Student: The target is shikimate kinase from a Porticoccaceae bacterium: MDEDLDNIEAKKDSIVLIGMPGAGKTTIAPLLAEKLGWSLIDTDDNIETAACKSCQEIVDQYGYLYFRNLEEKELISINLENHVIATGGSAVYSIAGMSHLKSRSMVIFMQISFEDLLHRKLDMKNRGIASKTGQTFHETYLERQPLYHKYADCTVDCSGKSRDQVLNEILDLIES

The starting nanobody, numbered sequentially along its chain, is: EVQLVESGGGLVQAGGSLRLSCVASGITIKGRLMAWYRQPPGNERDWVATIEGSTAAYADSVKGRFTVSRDNAKNTLYLQMNSLEPEDTATYYCWDFGLNIWGQGTLVTVSS

Co-folded model of the target and the binder:
Amino acid sequence: MDEDLDNIEAKKDSIVLIGMPGAGKTTIAPLLAEKLGWSLIDTDDNIETAACKSCQEIVDQYGYLYFRNLEEKELISINLENHVIATGGSAVYSIAGMSHLKSRSMVIFMQISFEDLLHRKLDMKNRGIASKTGQTFHETYLERQPLYHKYADCTVDCSGKSRDQVLNEILDLIES
Amino acid sequence: EVQLVESGGGLVQAGGSLRLSCVASGITIKGRLMAWYRQPPGNERDWVATIEGSTAAYADSVKGRFTVSRDNAKNTLYLQMNSLEPEDTATYYCWDFGLNIWGQGTLVTVSS
Repeated sequence: MDEDLDNIEAKKDSIVLIGMPGAGKTTIAPLLAEKLGWSLIDTDDNIETAACKSCQEIVDQYGYLYFRNLEEKELISINLENHVIATGGSAVYSIAGMSHLKSRSMVIFMQISFEDLLHRKLDMKNRGIASKTGQTFHETYLERQPLYHKYADCTVDCSGKSRDQVLNEILDLIES
Repeated sequence: EVQLVESGGGLVQAGGSLRLSCVASGITIKGRLMAWYRQPPGNERDWVATIEGSTAAYADSVKGRFTVSRDNAKNTLYLQMNSLEPEDTATYYCWDFGLNIWGQGTLVTVSS
């Protein structure tokens, strides 16, 4: 009977990308959505639109816990039918948000080494990193790795790989 | 064969200290991303601390009381646990991120 396969397919109606800012979520997610014929959600874009402020402005003005509250509300509200969802780097701090996402999605951790993250010529000063006051970027990275590992159904190591290599690996995981 | 072997667990009174060791074989731990987890009786495995190189991060429940460190010459990861509380009672596991391998665990019991 294919009833279990139909239930599994219904629960896997969406794909969620988790990982550090700069891992490539915002580059890969649109490409993946196009390949699948699915809609794209970027949770940070939705938060910024609703707040009329950048993520960094929200964190600077109101603090990282306030931002995580907005993020949790966004995560819980997401329609999971046929979406590719790019999450912010701090999404994994929300138990309720991640529980909602995992209910119908394959959660993919886009892993990257700390060294490769630093070398990716990204403007880290302009990214909204919701980290604890006084915590260094490396400490934030180390704190989040266990959380990404906890929620991931699959991991793709993005270190030293091109955009196309990462995309093809994700497509292979989905089609397997 | 790569193995992680924890030791140093035991019974200690609240307010006391213990140091756990995780001796690695088959792999050189220098610079690697490694962590300590713990599993309280009847509960899920919880993250405790992570180290990469000389940088470390800690769960809020253990900050200021626990310190993770590494001795590269002995190929050993340590967890220094101070000001122990009964809530720290758990089996403690060493973990290597890159290989996703675990040790067998060492039991810590903190009595009131």

Every structure and binding effect discussed here is a computed prediction, not a measurement.

How does a candidate with Thr55 to Tyr and Phe97 to Asn fare?

Tutor: It scores below the starting design, which remains the current lead. Thr55 in CDR2 hydrogen-bonds to the target's His138 and lies against its Glu139 and Leu142, while Phe97 in CDR3 touches the target's Phe109 and Gln111. The candidate has no reliable pose, and neither replacement can be singled out.

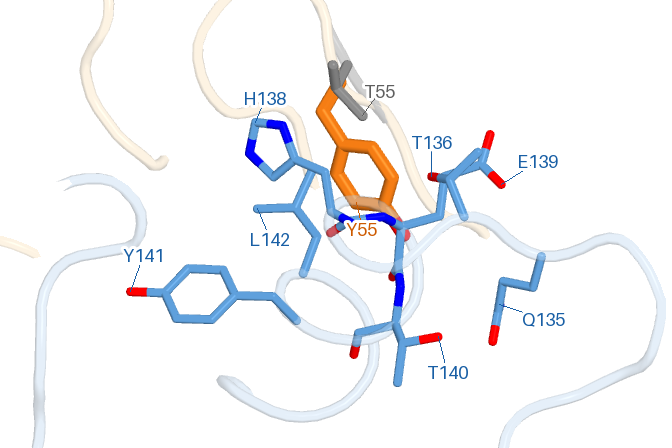
Thr55 to Tyr overlaid on the earlier pose near target His138, Glu139 and Leu142, with the old side chain gray, the new orange and target residues blue. Throughout, dashed lines are the polar contacts of just the one model drawn; only those that persist from model to model count as bonds in the text.

Student: What about Ala57 to Phe?

Tutor: That is predicted to be very damaging. Ala57 in CDR2 sits against the target's Leu142 and Glu143. No convincing arrangement emerges with Phe, perhaps because a ring cannot fit where a methyl group does.

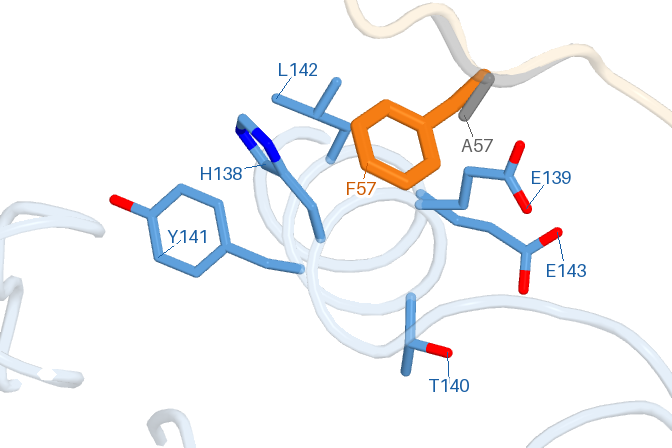
Ala57 to Phe overlaid on the earlier pose near target Leu142 and Glu143.

Student: And Thr55 to Phe with Trp95 to Ser?

Tutor: The pair comes out far behind in the prediction. Phe lacks the hydroxyl that lets Thr55 hydrogen-bond, and Ser lacks the broad ring that Trp95 in CDR3 rests on the target's His149. Either loss could matter, and the new pose is uncertain.

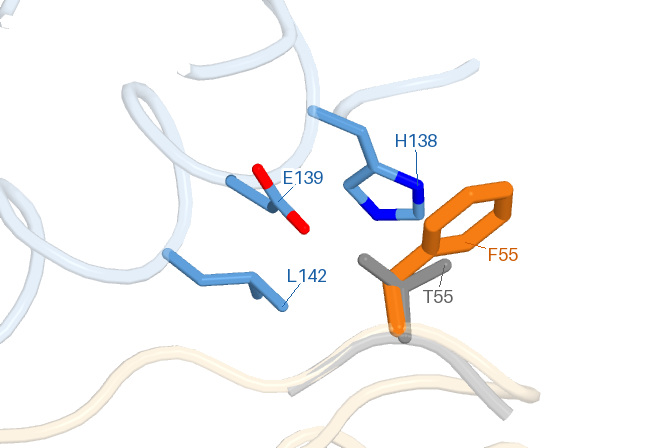
Thr55 to Phe overlaid on the earlier pose near target His138, Glu139 and Leu142.

Student: What does Leu33 to Phe do?

Tutor: It is far inferior by the score. Leu33 in CDR1 makes a hydrophobic contact with the target's Leu142. Phe is hydrophobic too, yet yields no dependable pose, so I suspect its larger, flat side chain is the wrong shape.

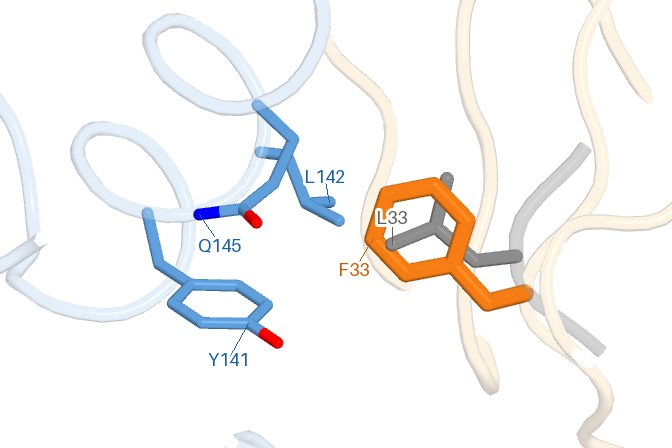
Leu33 to Phe beside target Tyr141, Leu142 and Gln145.

Student: Suppose Leu33 to Phe comes with Asn100 to Glu?

Tutor: This also scores far below the current lead, with no settled placement. Asn100 in CDR3 only grazes the target's His149. Since Phe33 alone is already damaging, we learn just that Glu100 does not rescue it.

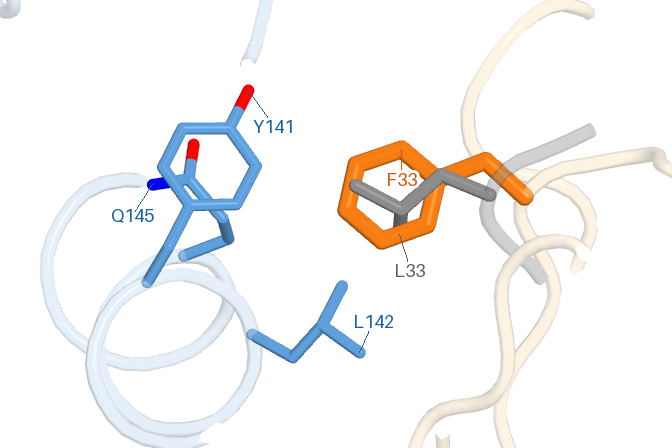
Leu33 to Phe in this candidate, near target Tyr141, Leu142 and Gln145.

Student: How about Thr50 to Asn with Tyr58 to Trp, both in CDR2?

Tutor: Together they are predicted to be advantageous, and this candidate becomes the current lead. Thr50 simply touches the target's Leu142, whereas Asn keeps that contact and hydrogen-bonds to the same residue's backbone. Neither Tyr58 nor Trp58 steadily contacts the target.

Elsewhere, the binder's Ala57 leaves the target's Glu143, and its Lys63 moves away from the like charge of the target's Lys132. The new hydrogen bond is a plausible cause of the gain, but neither replacement is tested alone.

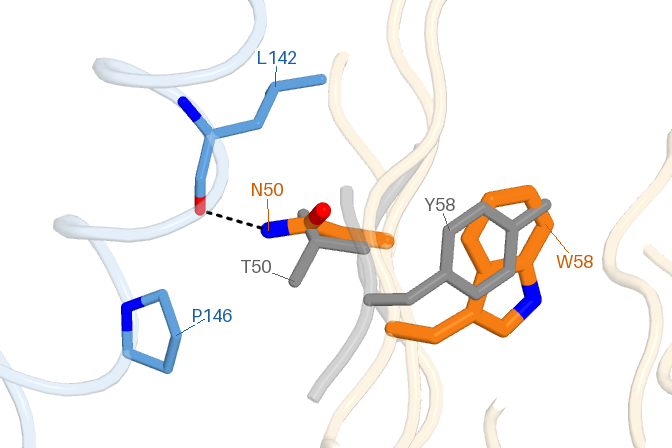
Thr50 to Asn and Tyr58 to Trp, with target Leu142 and Pro146.

Student: Building on that, what happens with Trp95 to Tyr?

Tutor: The candidate falls far behind in the prediction and has no trustworthy pose. Trp95 leans on the target's His149. Tyr is aromatic as well, so the larger indole ring may be needed, either for that contact or to support the binder's own loop.

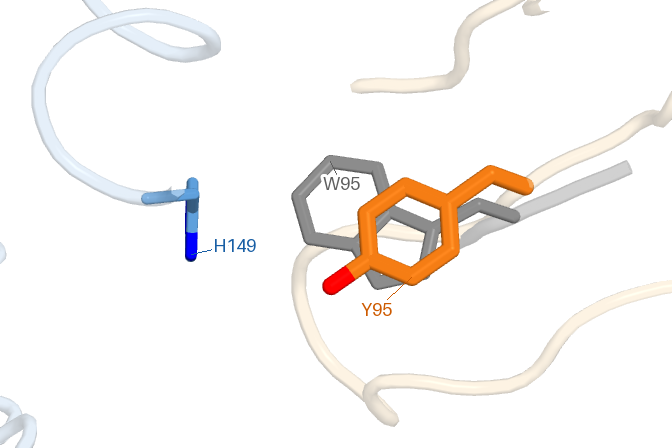
Trp95 to Tyr near target His149.

Student: What about Phe97 to Gly?

Tutor: It is predicted to be tolerated, scoring about level, so the current lead keeps Phe. That ring now touches the target's Gln111 and Gln145, while Gly makes no lasting contact.

The binder's Leu33 and Trp95 also slip off the target's Leu142 and His149, respectively. Its Ala57 regains the target's Glu143, and its Lys63 nears the target's Lys132 again. These shifts do not readily explain the tie, but the Phe ring seems dispensable.

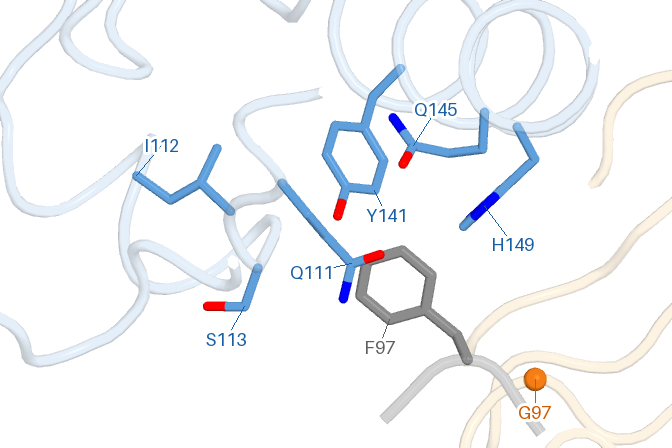
Phe97 to Gly near target Gln111, Gln145 and His149.

Student: And Leu33 to Asp?

Tutor: That scores far below the current lead, where Leu33 nestles against the target's Tyr141 and Leu142. Asp gives no credible pose, probably because burying a charge against those largely nonpolar side chains is costly.

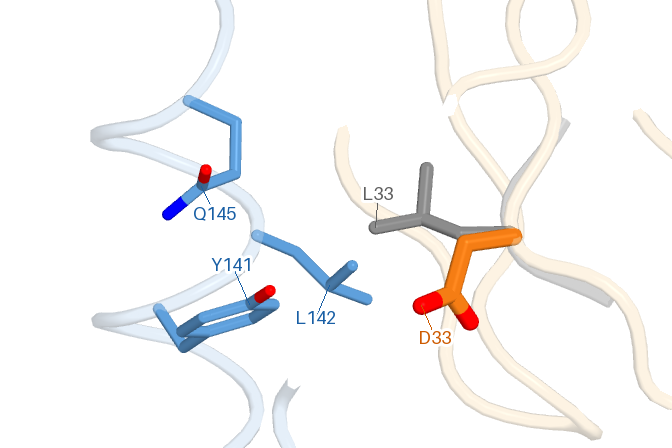
Leu33 to Asp overlaid on the earlier pose near target Tyr141, Leu142 and Gln145.

Student: How does Glu52 to Leu do alongside Phe97 to Leu?

Tutor: The combination is predicted to be severely damaging, and its placement is unresolved. Glu52 in CDR2 hydrogen-bonds to the target's His138, which a Leu side chain cannot do. Phe97 touches the target's Gln111 and Gln145, but even Gly is tolerated there. That makes position 52 the likelier cause, without proving it.

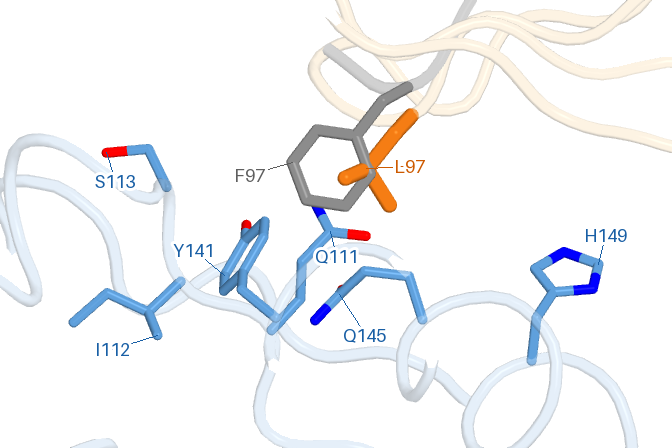
Phe97 to Leu near target Gln111, Gln145 and His149.

Student: What comes of Phe97 to Gln?

Tutor: It comes out ahead in the prediction and is carried forward as the current lead. The ring's contacts with the target's Gln111 and Gln145 give way to a hydrogen bond with its His149. A flexible amide appears to suit this polar patch better than a hydrophobic ring.

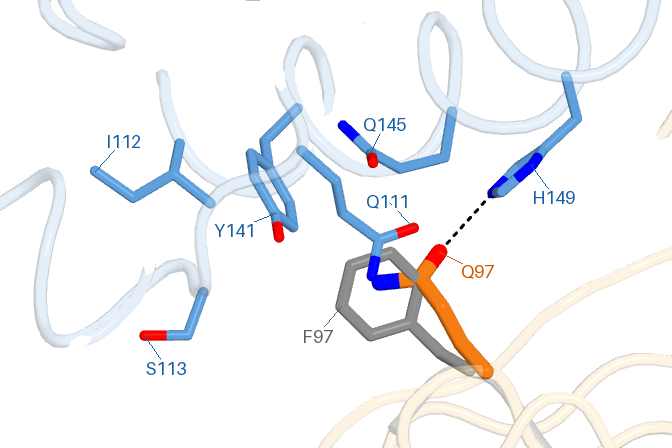
Phe97 to Gln near target Gln111, Gln145 and His149.

Student: What about Leu33 to Ile?

Tutor: It scores about even, and Leu stays. Ile keeps the contact with the target's Leu142. The binder's Trp47 and Ala57 pick up the target's Glu143, and its Gln97 hydrogen-bonds to the target's Gln145, without a clear benefit. Taken with Phe and Asp, this suggests position 33 needs a medium-sized aliphatic side chain.

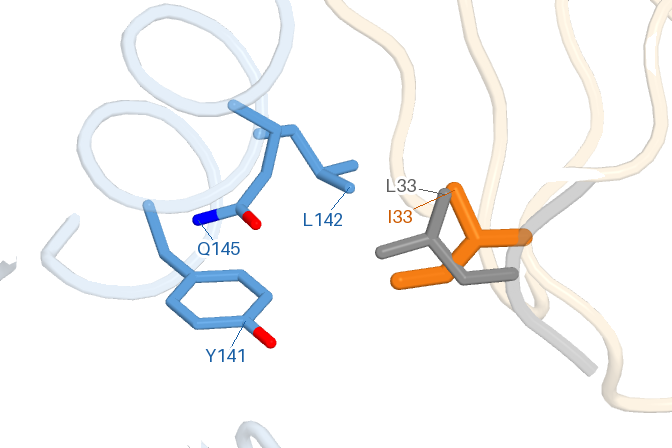
Leu33 to Ile beside target Tyr141, Leu142 and Gln145.

Student: And Glu52 to Asn?

Tutor: By the score it is greatly inferior. Glu52 hydrogen-bonds to the target's His138 and also lies against its Leu142. Asn can form hydrogen bonds, yet no firm pose results. It is shorter and uncharged, so reach, charge or both may matter.

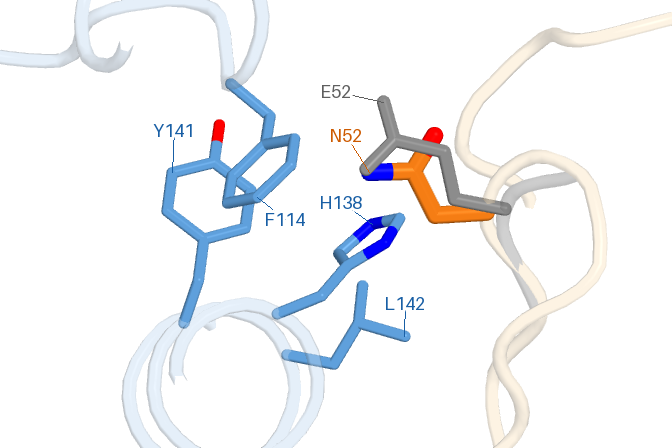
Glu52 to Asn overlaid on the earlier pose near target His138, Tyr141 and Leu142.

Student: How does Glu52 to His fare with Thr55 to Asn?

Tutor: It lands far behind in the prediction, with no clear docking arrangement. Both original residues hydrogen-bond to the target's His138 and touch its Leu142. The replacements are polar, but presumably cannot reproduce that geometry. Their separate effects are unknown.

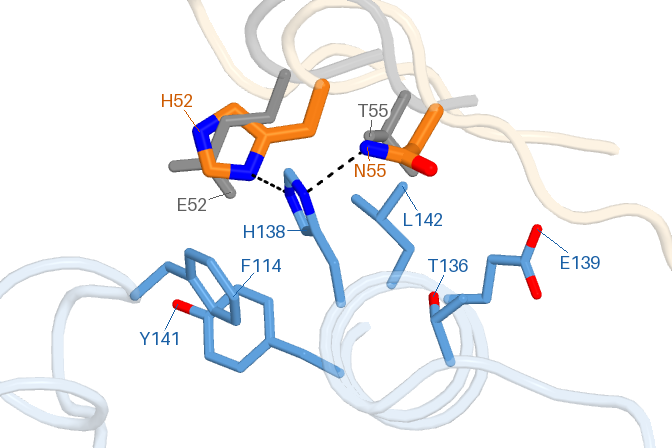
Glu52 to His and Thr55 to Asn near target His138, Glu139 and Leu142.

Student: What about Asn50 to Tyr with Thr55 to Phe?

Tutor: The prediction is that they are highly damaging. Asn50 hydrogen-bonds to the backbone of the target's Leu142, and Thr55 to its His138. Bulky rings may disrupt both bonds and crowd that helix, though the pose is too uncertain to tell.

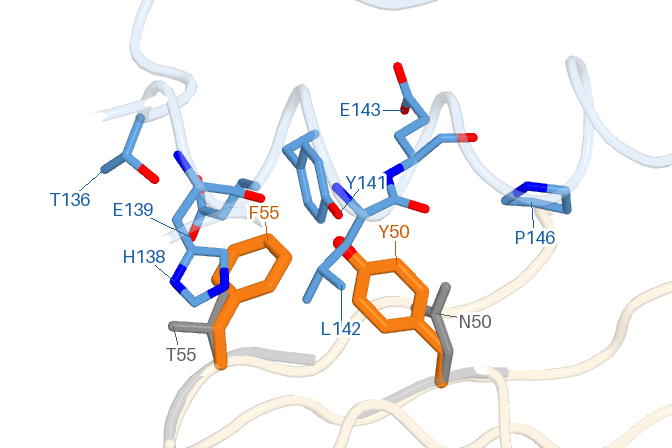
Asn50 to Tyr and Thr55 to Phe overlaid on the earlier pose near target His138, Leu142 and Pro146.

Student: And Thr55 to Gln with Ala56 to Val?

Tutor: This candidate scores far below the current lead and lacks a reliable pose. Thr55 fits against the target's His138, Glu139 and Leu142, while neighboring Ala56 just brushes that Leu142. Both replacements add bulk, which this part of CDR2 may not accommodate.

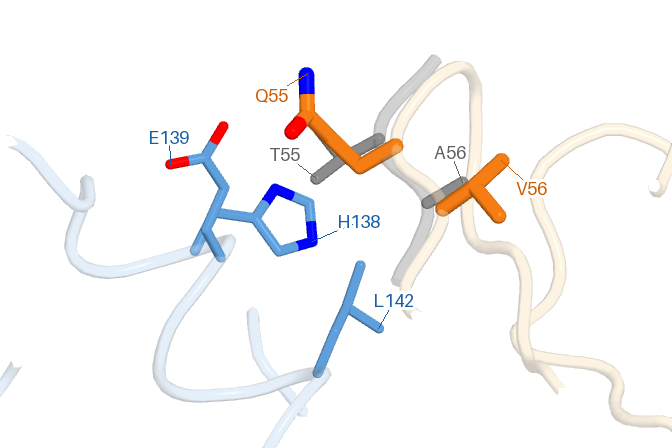
Thr55 to Gln and Ala56 to Val near target His138, Glu139 and Leu142.

Student: What does Asn50 to Phe do by itself?

Tutor: It is far inferior by the score. Phe loses both the backbone hydrogen bond and the packing with the target's Leu142, and rests on its Gln145, Pro146 and His149 instead. Those contacts apparently cannot substitute for a small polar residue held close to the helix.

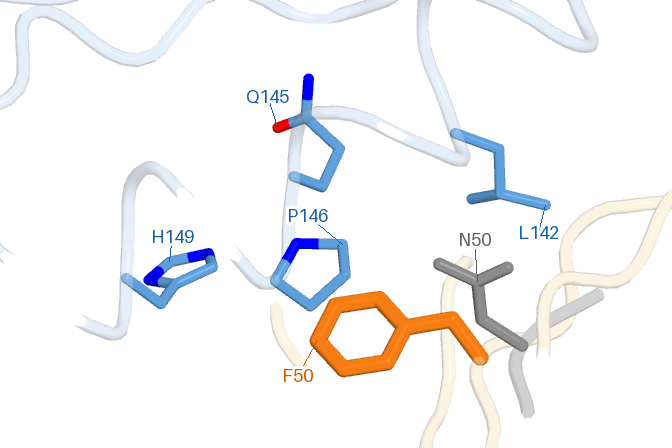
Asn50 to Phe near target Leu142, Gln145, Pro146 and His149.

Student: And Thr55 to Gln alone?

Tutor: It comes out behind in the prediction, so Thr stays. Gln still touches the target's His138 but loses the hydrogen bond, along with the contacts to its Glu139 and Leu142. Compact Thr seems to fit better. The drop is smaller than with Val56 present, suggesting that Val adds harm in that pairing.

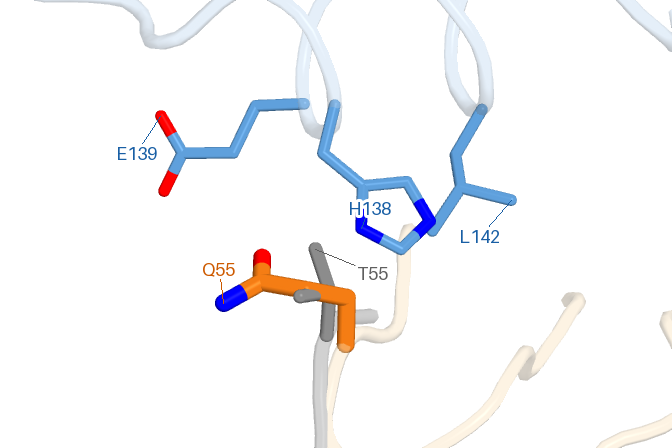
Thr55 to Gln near target His138, Glu139 and Leu142.

Student: Which design is best overall?

Tutor: The one carrying Thr50 to Asn, Tyr58 to Trp and Phe97 to Gln. It scores far above the start, and its predicted interface is moderately confident. Its sequence is: EVQLVESGGGLVQAGGSLRLSCVASGITIKGRLMAWYRQPPGNERDWVANIEGSTAAWADSVKGRFTVSRDNAKNTLYLQMNSLEPEDTATYYCWDQGLNIWGQGTLVTVSS

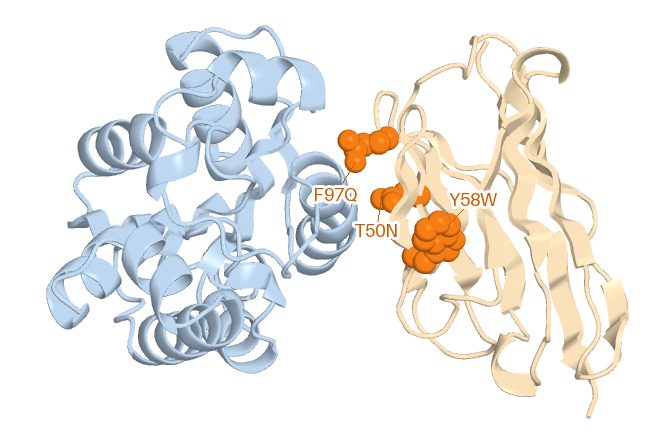
The whole final complex, with the target pale blue, the binder pale orange and the side chains that differ from the start as orange spheres.

Student: So what does this target want from a binder?

Tutor: The predictions favor a close fit along the target's helical surface from His138 to His149. Around the target's Leu142, they favor Leu or Ile at binder position 33, a small Ala at 57, and Asn at 50 to reach the backbone, although Asn's gain is seen only together with Trp58.

The target's His138 is best served by hydrogen bonds from the binder's Glu52 and Thr55. Its His149 favors the broad ring of Trp95 and a hydrogen bond from Gln97, while the binder's framework Trp47 rests on the target's Pro146.

The predictions argue against Phe at binder positions 33, 50 and 57, Asp at 33, a smaller ring at 95, and giving up the hydrogen bonds to the target's His138. Here they reward well-placed polar groups over added bulk.